Nanobody variants against an Embleya RelE/ParE family toxin

The starting nanobody covered a patch of strands, the edge of a helix and several loops, including the hydrophobic C-terminal tail, on a type II toxin-antitoxin system RelE/ParE family toxin from Embleya. All structures and binding effects here were computed, not measured, and may be mistaken.

Target sequence: MARYRVQFTDSAENNIAKLPATRQRQIKSAADSALGSDPYGNGSSSVRGNRDRRDVTLANAILTYEVSPNVVVVTVVQVVAPFG

Starting binder: QVQLVESGGGLVQPGGSLRLSCAASGFTFEDYEYLILGWFRQAPGQGLEAVAAIVASFDQGYYADSVKGRFTISRDNSKNTLYLQMNSLRAEDTAVYYCAASKDSIEFDPSDADYWGQGTLVTVSS

This is the structural model for those sequences.
């Protein structure tokens, strides 16, 4: 599978910015590694039956993201970190 | 109109198990895409501590380090009910446990919770 470029929307960046700097680095690194390698794996699930809109738990946070396979990009649209 | 009602607390010996329930009314878990449901606890003389949380649309639970591997959070959307299975209970788990819901936060924190239950006492003692 091709390696995906992982990017974050302004909204997802705002979510992450509320967390300590160490957590921000952990989440971004985990997203780049896991979603860049396999955006459909990692125990992720489709959102409302859309294969290309997915949720995954990485680095103790939930990431919601969209996969654009034609351009090989993952776009993280929301991050929820219940325990920071 | 919104109500969260906890049940299942009580006295249990160390190493024992309890299952807490939290029945919601006045809204459904499916009303919100990113509703965070969870449990706080407050031991005597202590502040509130987040124990476990789950986002209502997902199956994965999130836990405080002190309870990982012993507690399991889950929910049943058809019964509009949140659960906490507490195994291998220890004296330090003694607290009043509160069910709570946050509809507009990315973290499960007492200052962000919109709805609260009245609490159920769990006592772990010989």
């Amino acid at each position: 599978m091709a390696r995906y470029r992982v990017q974050f929307t302004d909204s997802a960046e705002n979510n992450i910015a509320k967390l300590p700097a160490t957590r921000q680095r952990q989440i971004k690194s985990a997203a780049d590694s896991a979603l860049g390698s396999d955006p459909y794996g990692n125990g992720s699930s489709s959102v409302r039956g859309n294969r290309d809109r997915r949720d995954v738990t990485l680095a103790n946070a939930i990431l919601t993201y969209e996969v654009s396979p034609n351009v090989v990009v993952v776009t993280v649209v929301q991050v929820v970190a219940p325990f920071g | 109109q919104v109500q969260l009602v906890e049940s299942g607390g009580g006295l249990v010996q160390p190493g024992g198990s309890l299952r807490l329930s939290c029945a919601a009314s006045g809204f459904t878990f499916e009303d919100y895409e990113y509703l965070i449901l969870g449990w706080f606890r407050q031991a005597p003389g202590q502040g509130l501590e987040a124990v476990a949380a789950i986002v209502a649309s997902f199956d994965q639970g999130y836990y405080a380090d002190s309870v990982k591997g012993r507690f399991t959070i889950s929910r049943d959307n058809s019964k509009n009910t949140l659960y906490l299975q507490m195994n291998s209970l220890r004296a330090e788990d003694t607290a009043v446990y509160y069910c709570a819901a946050s509809k507009d936060s990315i973290e499960f924190d007492p200052s962000d919770a919109d709805y609260w239950g009245q609490g159920t006492l769990v006592t772990v003692s010989s």

Residues are numbered sequentially along each chain, not by an antibody scheme, and swaps always refer to the binder. Each variant was built on the baseline, the best design up to that point.

1. Scored E33->W/V55->W. Predicted verdict: a large loss. In CDR1, E33 had formed a salt bridge with target R48, and in CDR2, V55 had rested against target I62. The variant had no reliable pose. Lost charge pairing or crowding by the tryptophans could have been responsible.

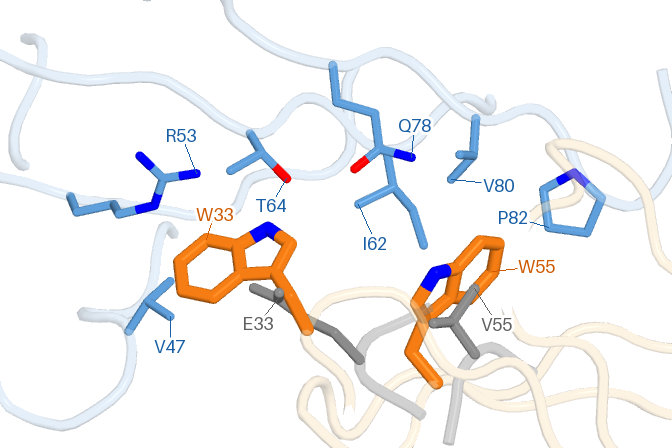
V55->W and E33->W near target V47, I62 and V80, with old side chains gray, new ones orange and target residues blue. Throughout, dashed lines are the polar contacts of just the one model drawn; some don't hold up in repeat predictions, and the text doesn't count them.

2. With A53->V/V55->F/Y62->G/I106->Q, the binder was expected to bind less strongly. Binder A53 and Y62 had both met target F83, V55 had met target I62, and I106 had lain against target N15 and L19. Several nonpolar contacts were disturbed at once, and no dependable structure emerged to separate their effects.

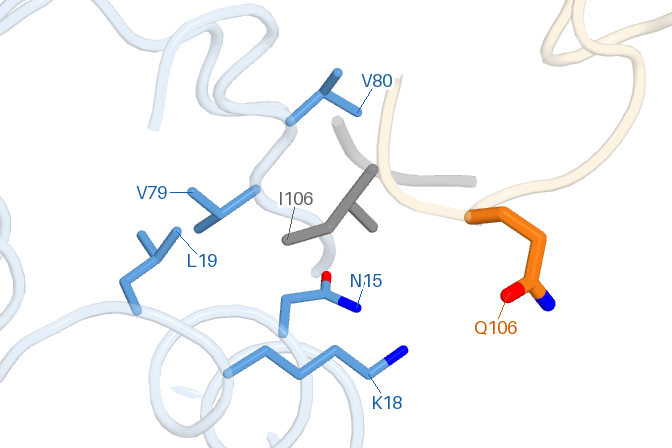
I106->Q, overlaid on the earlier pose, near target N15, K18 and L19.

3. Our model suggested that Y34->Q/I106->F hindered recognition of the target. Binder Y34 had leaned on target Q78, while I106 had shared a backbone hydrogen bond with target A81. The new placement was uncertain, but a rigid ring at 106 may have fitted poorly between helix and tail.

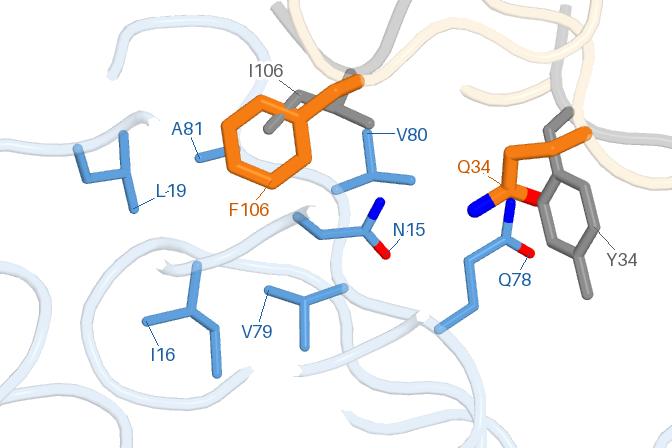
I106->F and Y34->Q near target N15, L19, Q78 and A81.

4. Scored A53->R/E107->D. Predicted verdict: a large loss. Binder A53 had touched target F83, and E107 target L19. The variant could not be placed with confidence. A long, charged arginine plausibly did not suit a spot where a methyl group had met an aromatic ring.

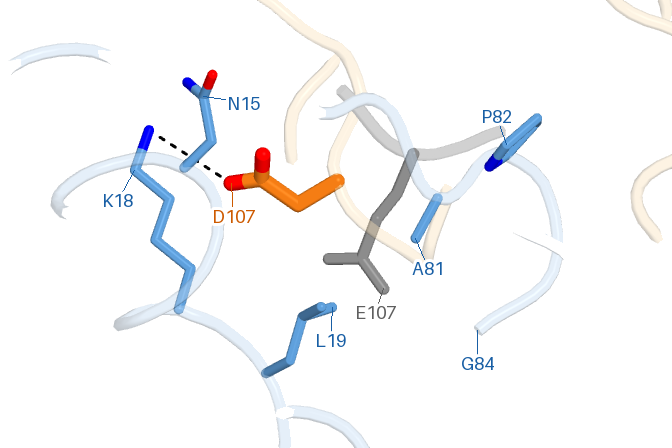
E107->D near target K18, L19 and P82.

5. Given Y62->N/E107->L, the binder was predicted to bind more strongly. Binder N62 kept the tyrosine's contacts with target P82 and F83 but lost those with target N60 and I62. L107 only grazed target L19 and the tail, while F58 gained target V56 and I106 gained target V80. Removing a charge beside a leucine may have helped, though neither swap was tested alone. This became the baseline.

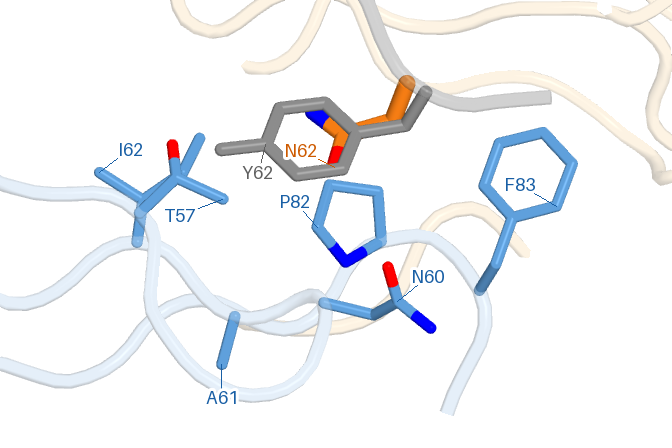
Y62->N near target N60, I62, P82 and F83.

6. Our model suggested that Y34->W/I36->K/F58->S/L107->W weakened recognition. Binder Y34 had hydrogen-bonded to target Q78, I36 had sat against target V80 and P82, and F58 had covered target D55, V56 and I62. No trustworthy pose resulted. Putting lysine against nonpolar residues was one possible cost.

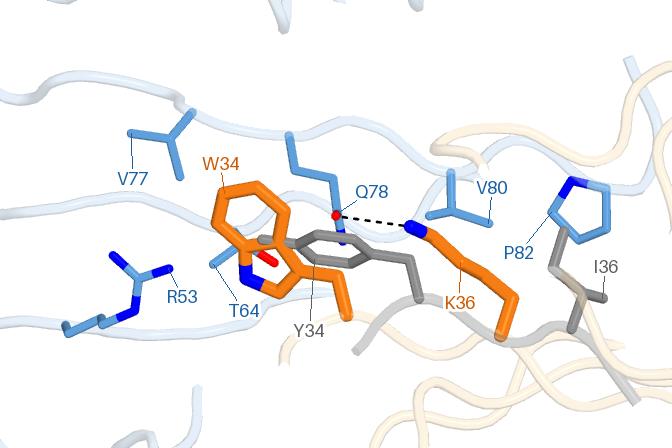
Y34->W and I36->K near target Q78, V80 and P82.

7. Scored F58->K/L107->R. Predicted verdict: a loss. Binder K58 stayed against target D55 and I62, lost target V56 and added hydrogen bonds to target T64 and Q78. R107 lay on target G84. The new bonds may not have repaid the cost of partly burying two charges.

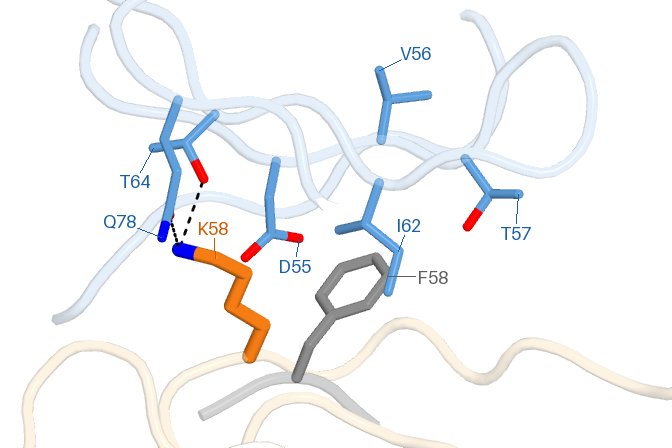
F58->K near target D55, I62, T64 and Q78.

8. With V55->M/F58->I, binding was expected to weaken. Binder M55 kept target V80 but lost target I62, and I58 no longer reached target V56. Binder Q60 and N62 gained hydrogen bonds to the target backbone, which apparently did not offset the altered packing over the strands.

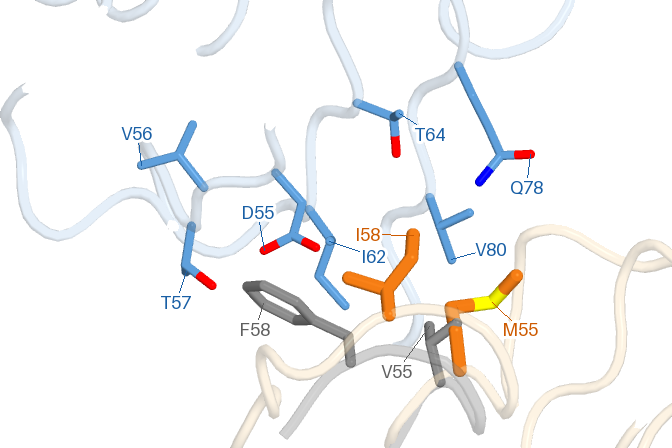
F58->I and V55->M near target D55, V56, I62 and V80.

9. Our model suggested that F58->Y/Q60->R/L107->H hindered recognition. Binder Q60 had hydrogen-bonded to target T57, whereas R60 formed a salt bridge with target D55 and a broad hydrogen-bond network. Y58 shifted to target T64 and Q78, H107 met target L19, and I106 lost target V80. The richer contacts did not explain the decline.

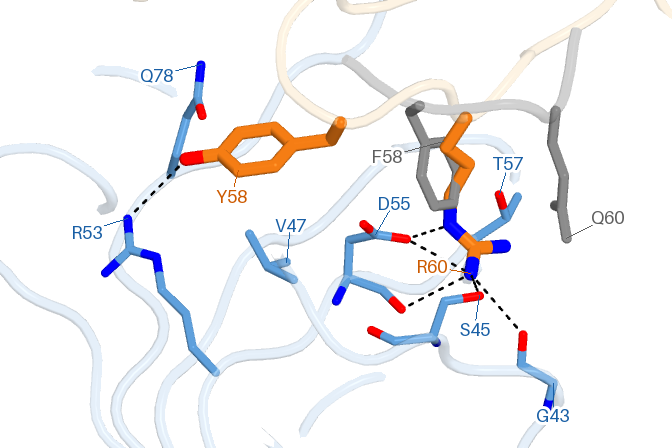
Q60->R and F58->Y near target G43, S45, D55 and Q78.

10. Scored Y34->T/A53->Y/Q60->H. Predicted verdict: a large loss. Binder Y34 and Q60 had supplied hydrogen bonds to target Q78 and T57, and A53 had adjoined target F83. The pose was unresolved, but bulk at 53 was again a suspect.

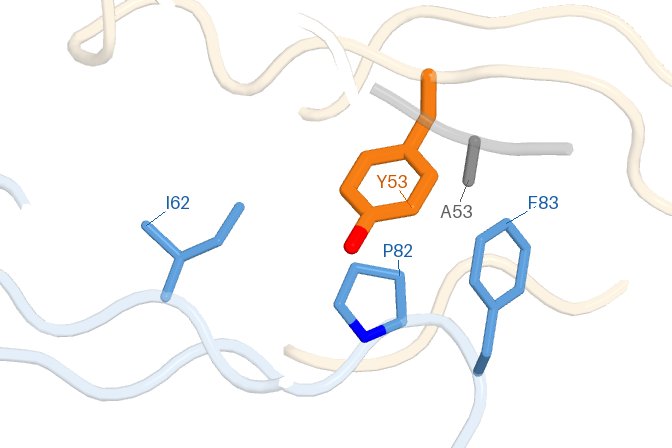
A53->Y near target I62, P82 and F83.

11. Carrying V55->Y/S57->K/Q60->G/L107->V, the binder was predicted to bind far less strongly. Binder V55 had nestled against target I62 and V80, and Q60 had bonded to target T57, while the other two made only glancing contact. With no firm pose, crowding by tyrosine remained one possibility among several.

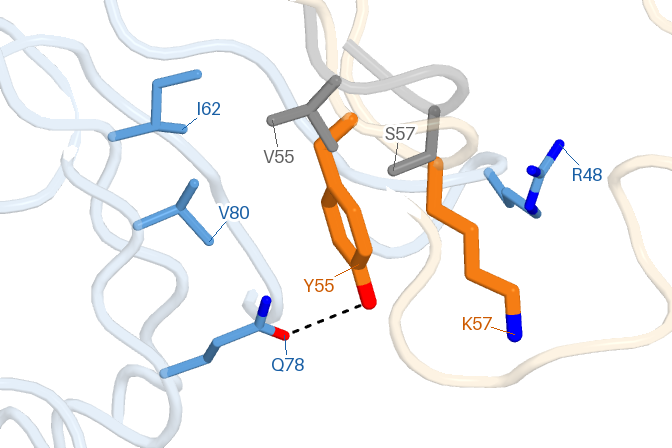
V55->Y and S57->K near target R48, I62 and V80.

12. Our model suggested that F58->K/N62->Y/I106->V/F108->L enhanced recognition. Binder K58 now formed a salt bridge with target D55, the restored Y62 regained target N60, and Y34 gained hydrogen bonds to target D55 and T64. V106 only brushed the tail, and L108 met target F83 instead of P82. Since K58 had also appeared in variant 7, its value probably depended on the accompanying swaps. All four were carried forward.

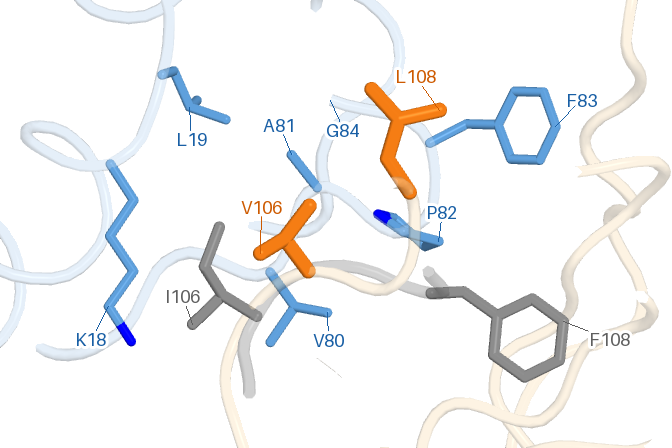
I106->V and F108->L near target L19, A81, P82 and F83.

13. Scored E33->S/A53->L/V106->M/L108->R. Predicted verdict: a large loss. Binder E33 had paired with target R48, and both A53 and L108 had contacted target F83. The model settled on no clear arrangement. Extra bulk and charge around that phenylalanine were plausible causes.

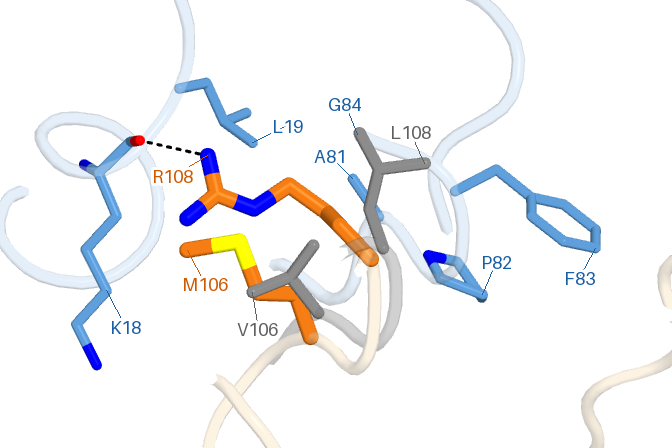
V106->M and L108->R near target L19, P82 and F83.

14. With T28->S/Y34->H/S102->L, the binder was expected to bind less strongly. Binder H34 hydrogen-bonded to target T64 and Q78 but lacked the tyrosine's contacts with target D55 and V80. Binder I36 and A53 also lost tail contacts. Positions 28 and 102 had no lasting contact before or after, making the shorter ring at 34 the likeliest cause.

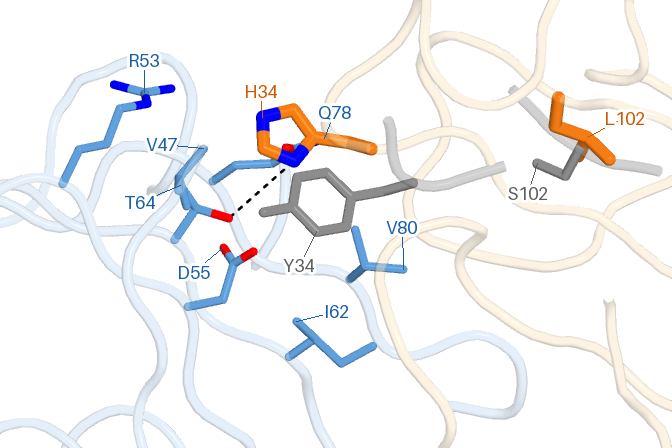
Y34->H and S102->L with target D55, T64, Q78 and V80.

15. Our model suggested that Y62->G/D104->S/S105->P/L107->I greatly hindered recognition. Binder Y62 had spanned target N60, P82 and F83, but glycine scarcely reached the last. P105 kept the backbone bond to target A81, while I107 lost the one to target P82. Binder D109 and D112 replaced D104 in pairing with target K18, so a looser hold on the tail seemed the better explanation.

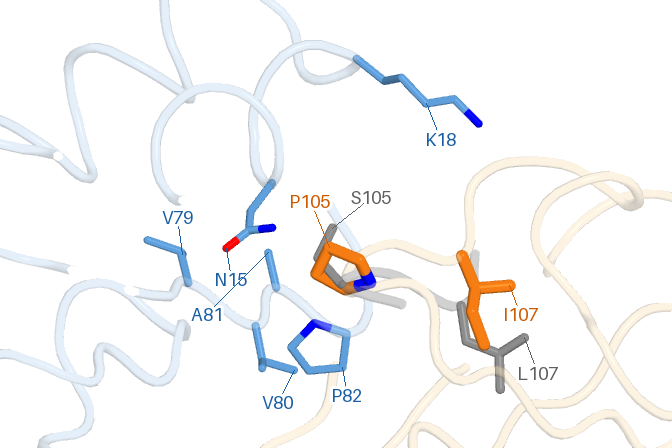
S105->P and L107->I near target N15, K18, A81 and P82.

16. Scored A53->M/S105->M/V106->S. Predicted verdict: a large loss. Binder A53 had abutted target P82 and F83, and S105 had touched target N15 and bonded to the backbone of target A81. As with every earlier variant that enlarged position 53, no reliable pose emerged.

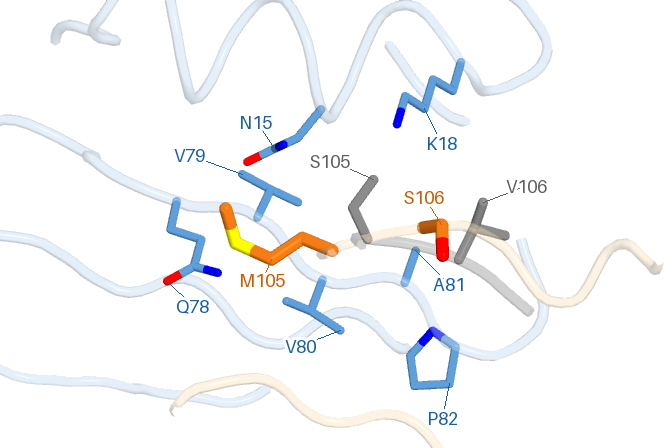
S105->M and V106->S, overlaid on the earlier pose, near target N15, A81 and P82.

17. Given Q60->R/S105->A/L107->K/L108->F, binding was predicted to weaken. Binder R60 hydrogen-bonded to target N60, and the backbone bonds to target A81 and P82 passed from binder 105 and 107 to 106 and 108. K107 lay against hydrophobic target L19, and D104 lost its salt bridge with target K18. The charge at 107 may have been costly.

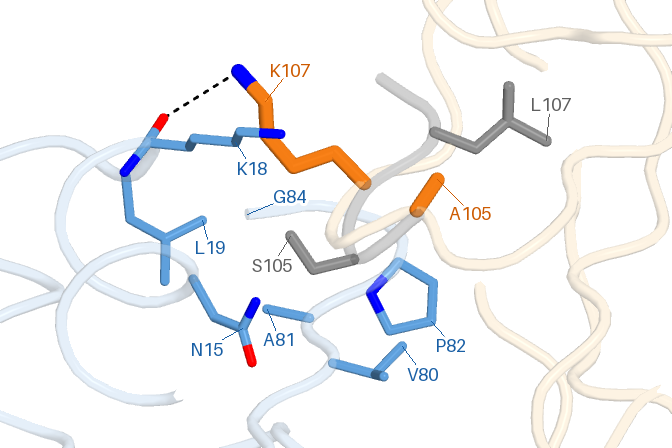
L107->K and S105->A near target K18, L19, V80 and A81.

18. Our model suggested that E33->Y/S102->L/L108->F enhanced recognition. Binder Y33 exchanged the salt bridge for packing against target V47 and R48. F108 covered target P82 as well as F83 and bonded to the proline's backbone, while L102 made no persistent contact. Y34 settled onto target D55 and T64, and Q60 bonded to target N60. Broader aromatic packing may have outweighed the lost salt bridges, including that of binder D104. This became the baseline.

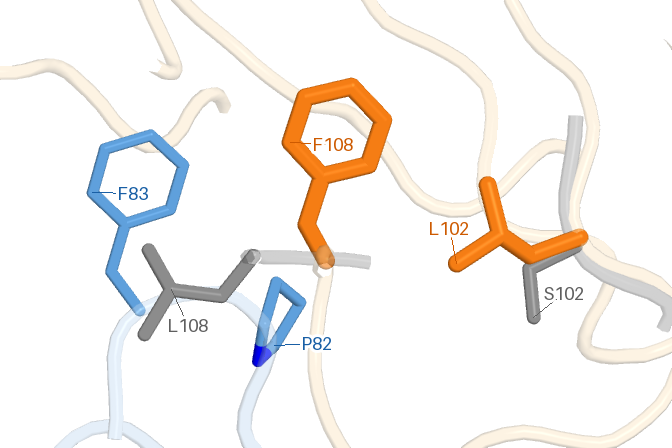
L108->F and S102->L with target P82 and F83, the old binder overlaid on the new pose.

19. Scored V55->Y/V106->L. Predicted verdict: a large loss. Binder V55 had touched target I62, and V106 had rested on target N15 and K18 while bonding to target A81. The pose was uncertain. Position 106 had earlier accommodated isoleucine, so the ring at 55 was the stronger suspect.

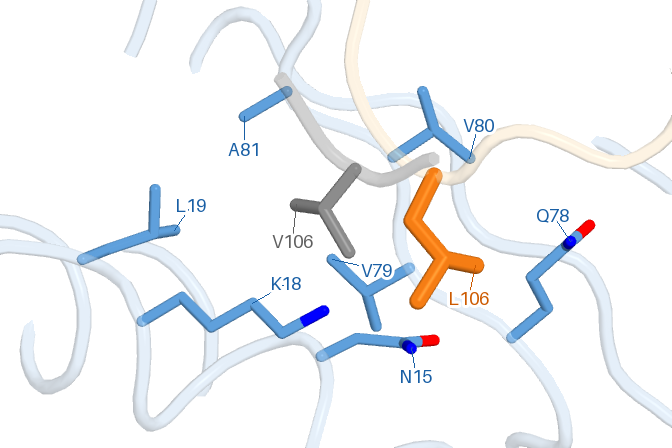
V106->L near target N15, K18, L19 and A81.

Variant 18 was the best design, with predicted binding far better than the start. Its net swaps were E33->Y/F58->K/S102->L/I106->V/E107->L.

Final binder: QVQLVESGGGLVQPGGSLRLSCAASGFTFEDYYYLILGWFRQAPGQGLEAVAAIVASKDQGYYADSVKGRFTISRDNSKNTLYLQMNSLRAEDTAVYYCAALKDSVLFDPSDADYWGQGTLVTVSS

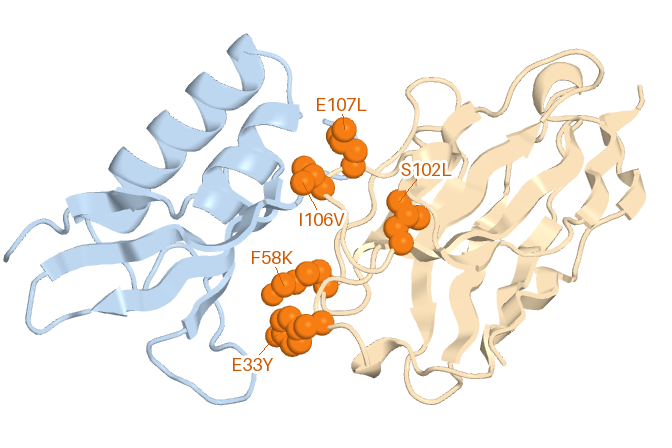
The final complex, with the target pale blue, the binder pale orange and side chains that differ from the start as orange spheres.

The predictions favored a binder that enclosed the target's tail. Small A50 and A53 and aromatic Y62 and F108 surrounded target F83, while I36 met target V80. The CDR3 backbone bonded to target A81 and P82, with compact V106 against the helix and uncharged L107 beside target L19. Over the strands, they favored a small hydrophobic V55 on target I62, a tyrosine at 34 bonding to target D55 and T64, and, in this setting, K58 pairing with target D55. Binder Y33 against target V47 and R48, and neutral Q60 bonding to target N60, completed the interface.

The predictions argued against anything larger than alanine at binder position 53 or valine at 55, glycine at 62, positive charge at 107, and replacing Y34 or Q60. These preferences were inferred from combined swaps, as none was tested alone. Additional hydrogen bonds and salt bridges did not by themselves ensure stronger predicted binding.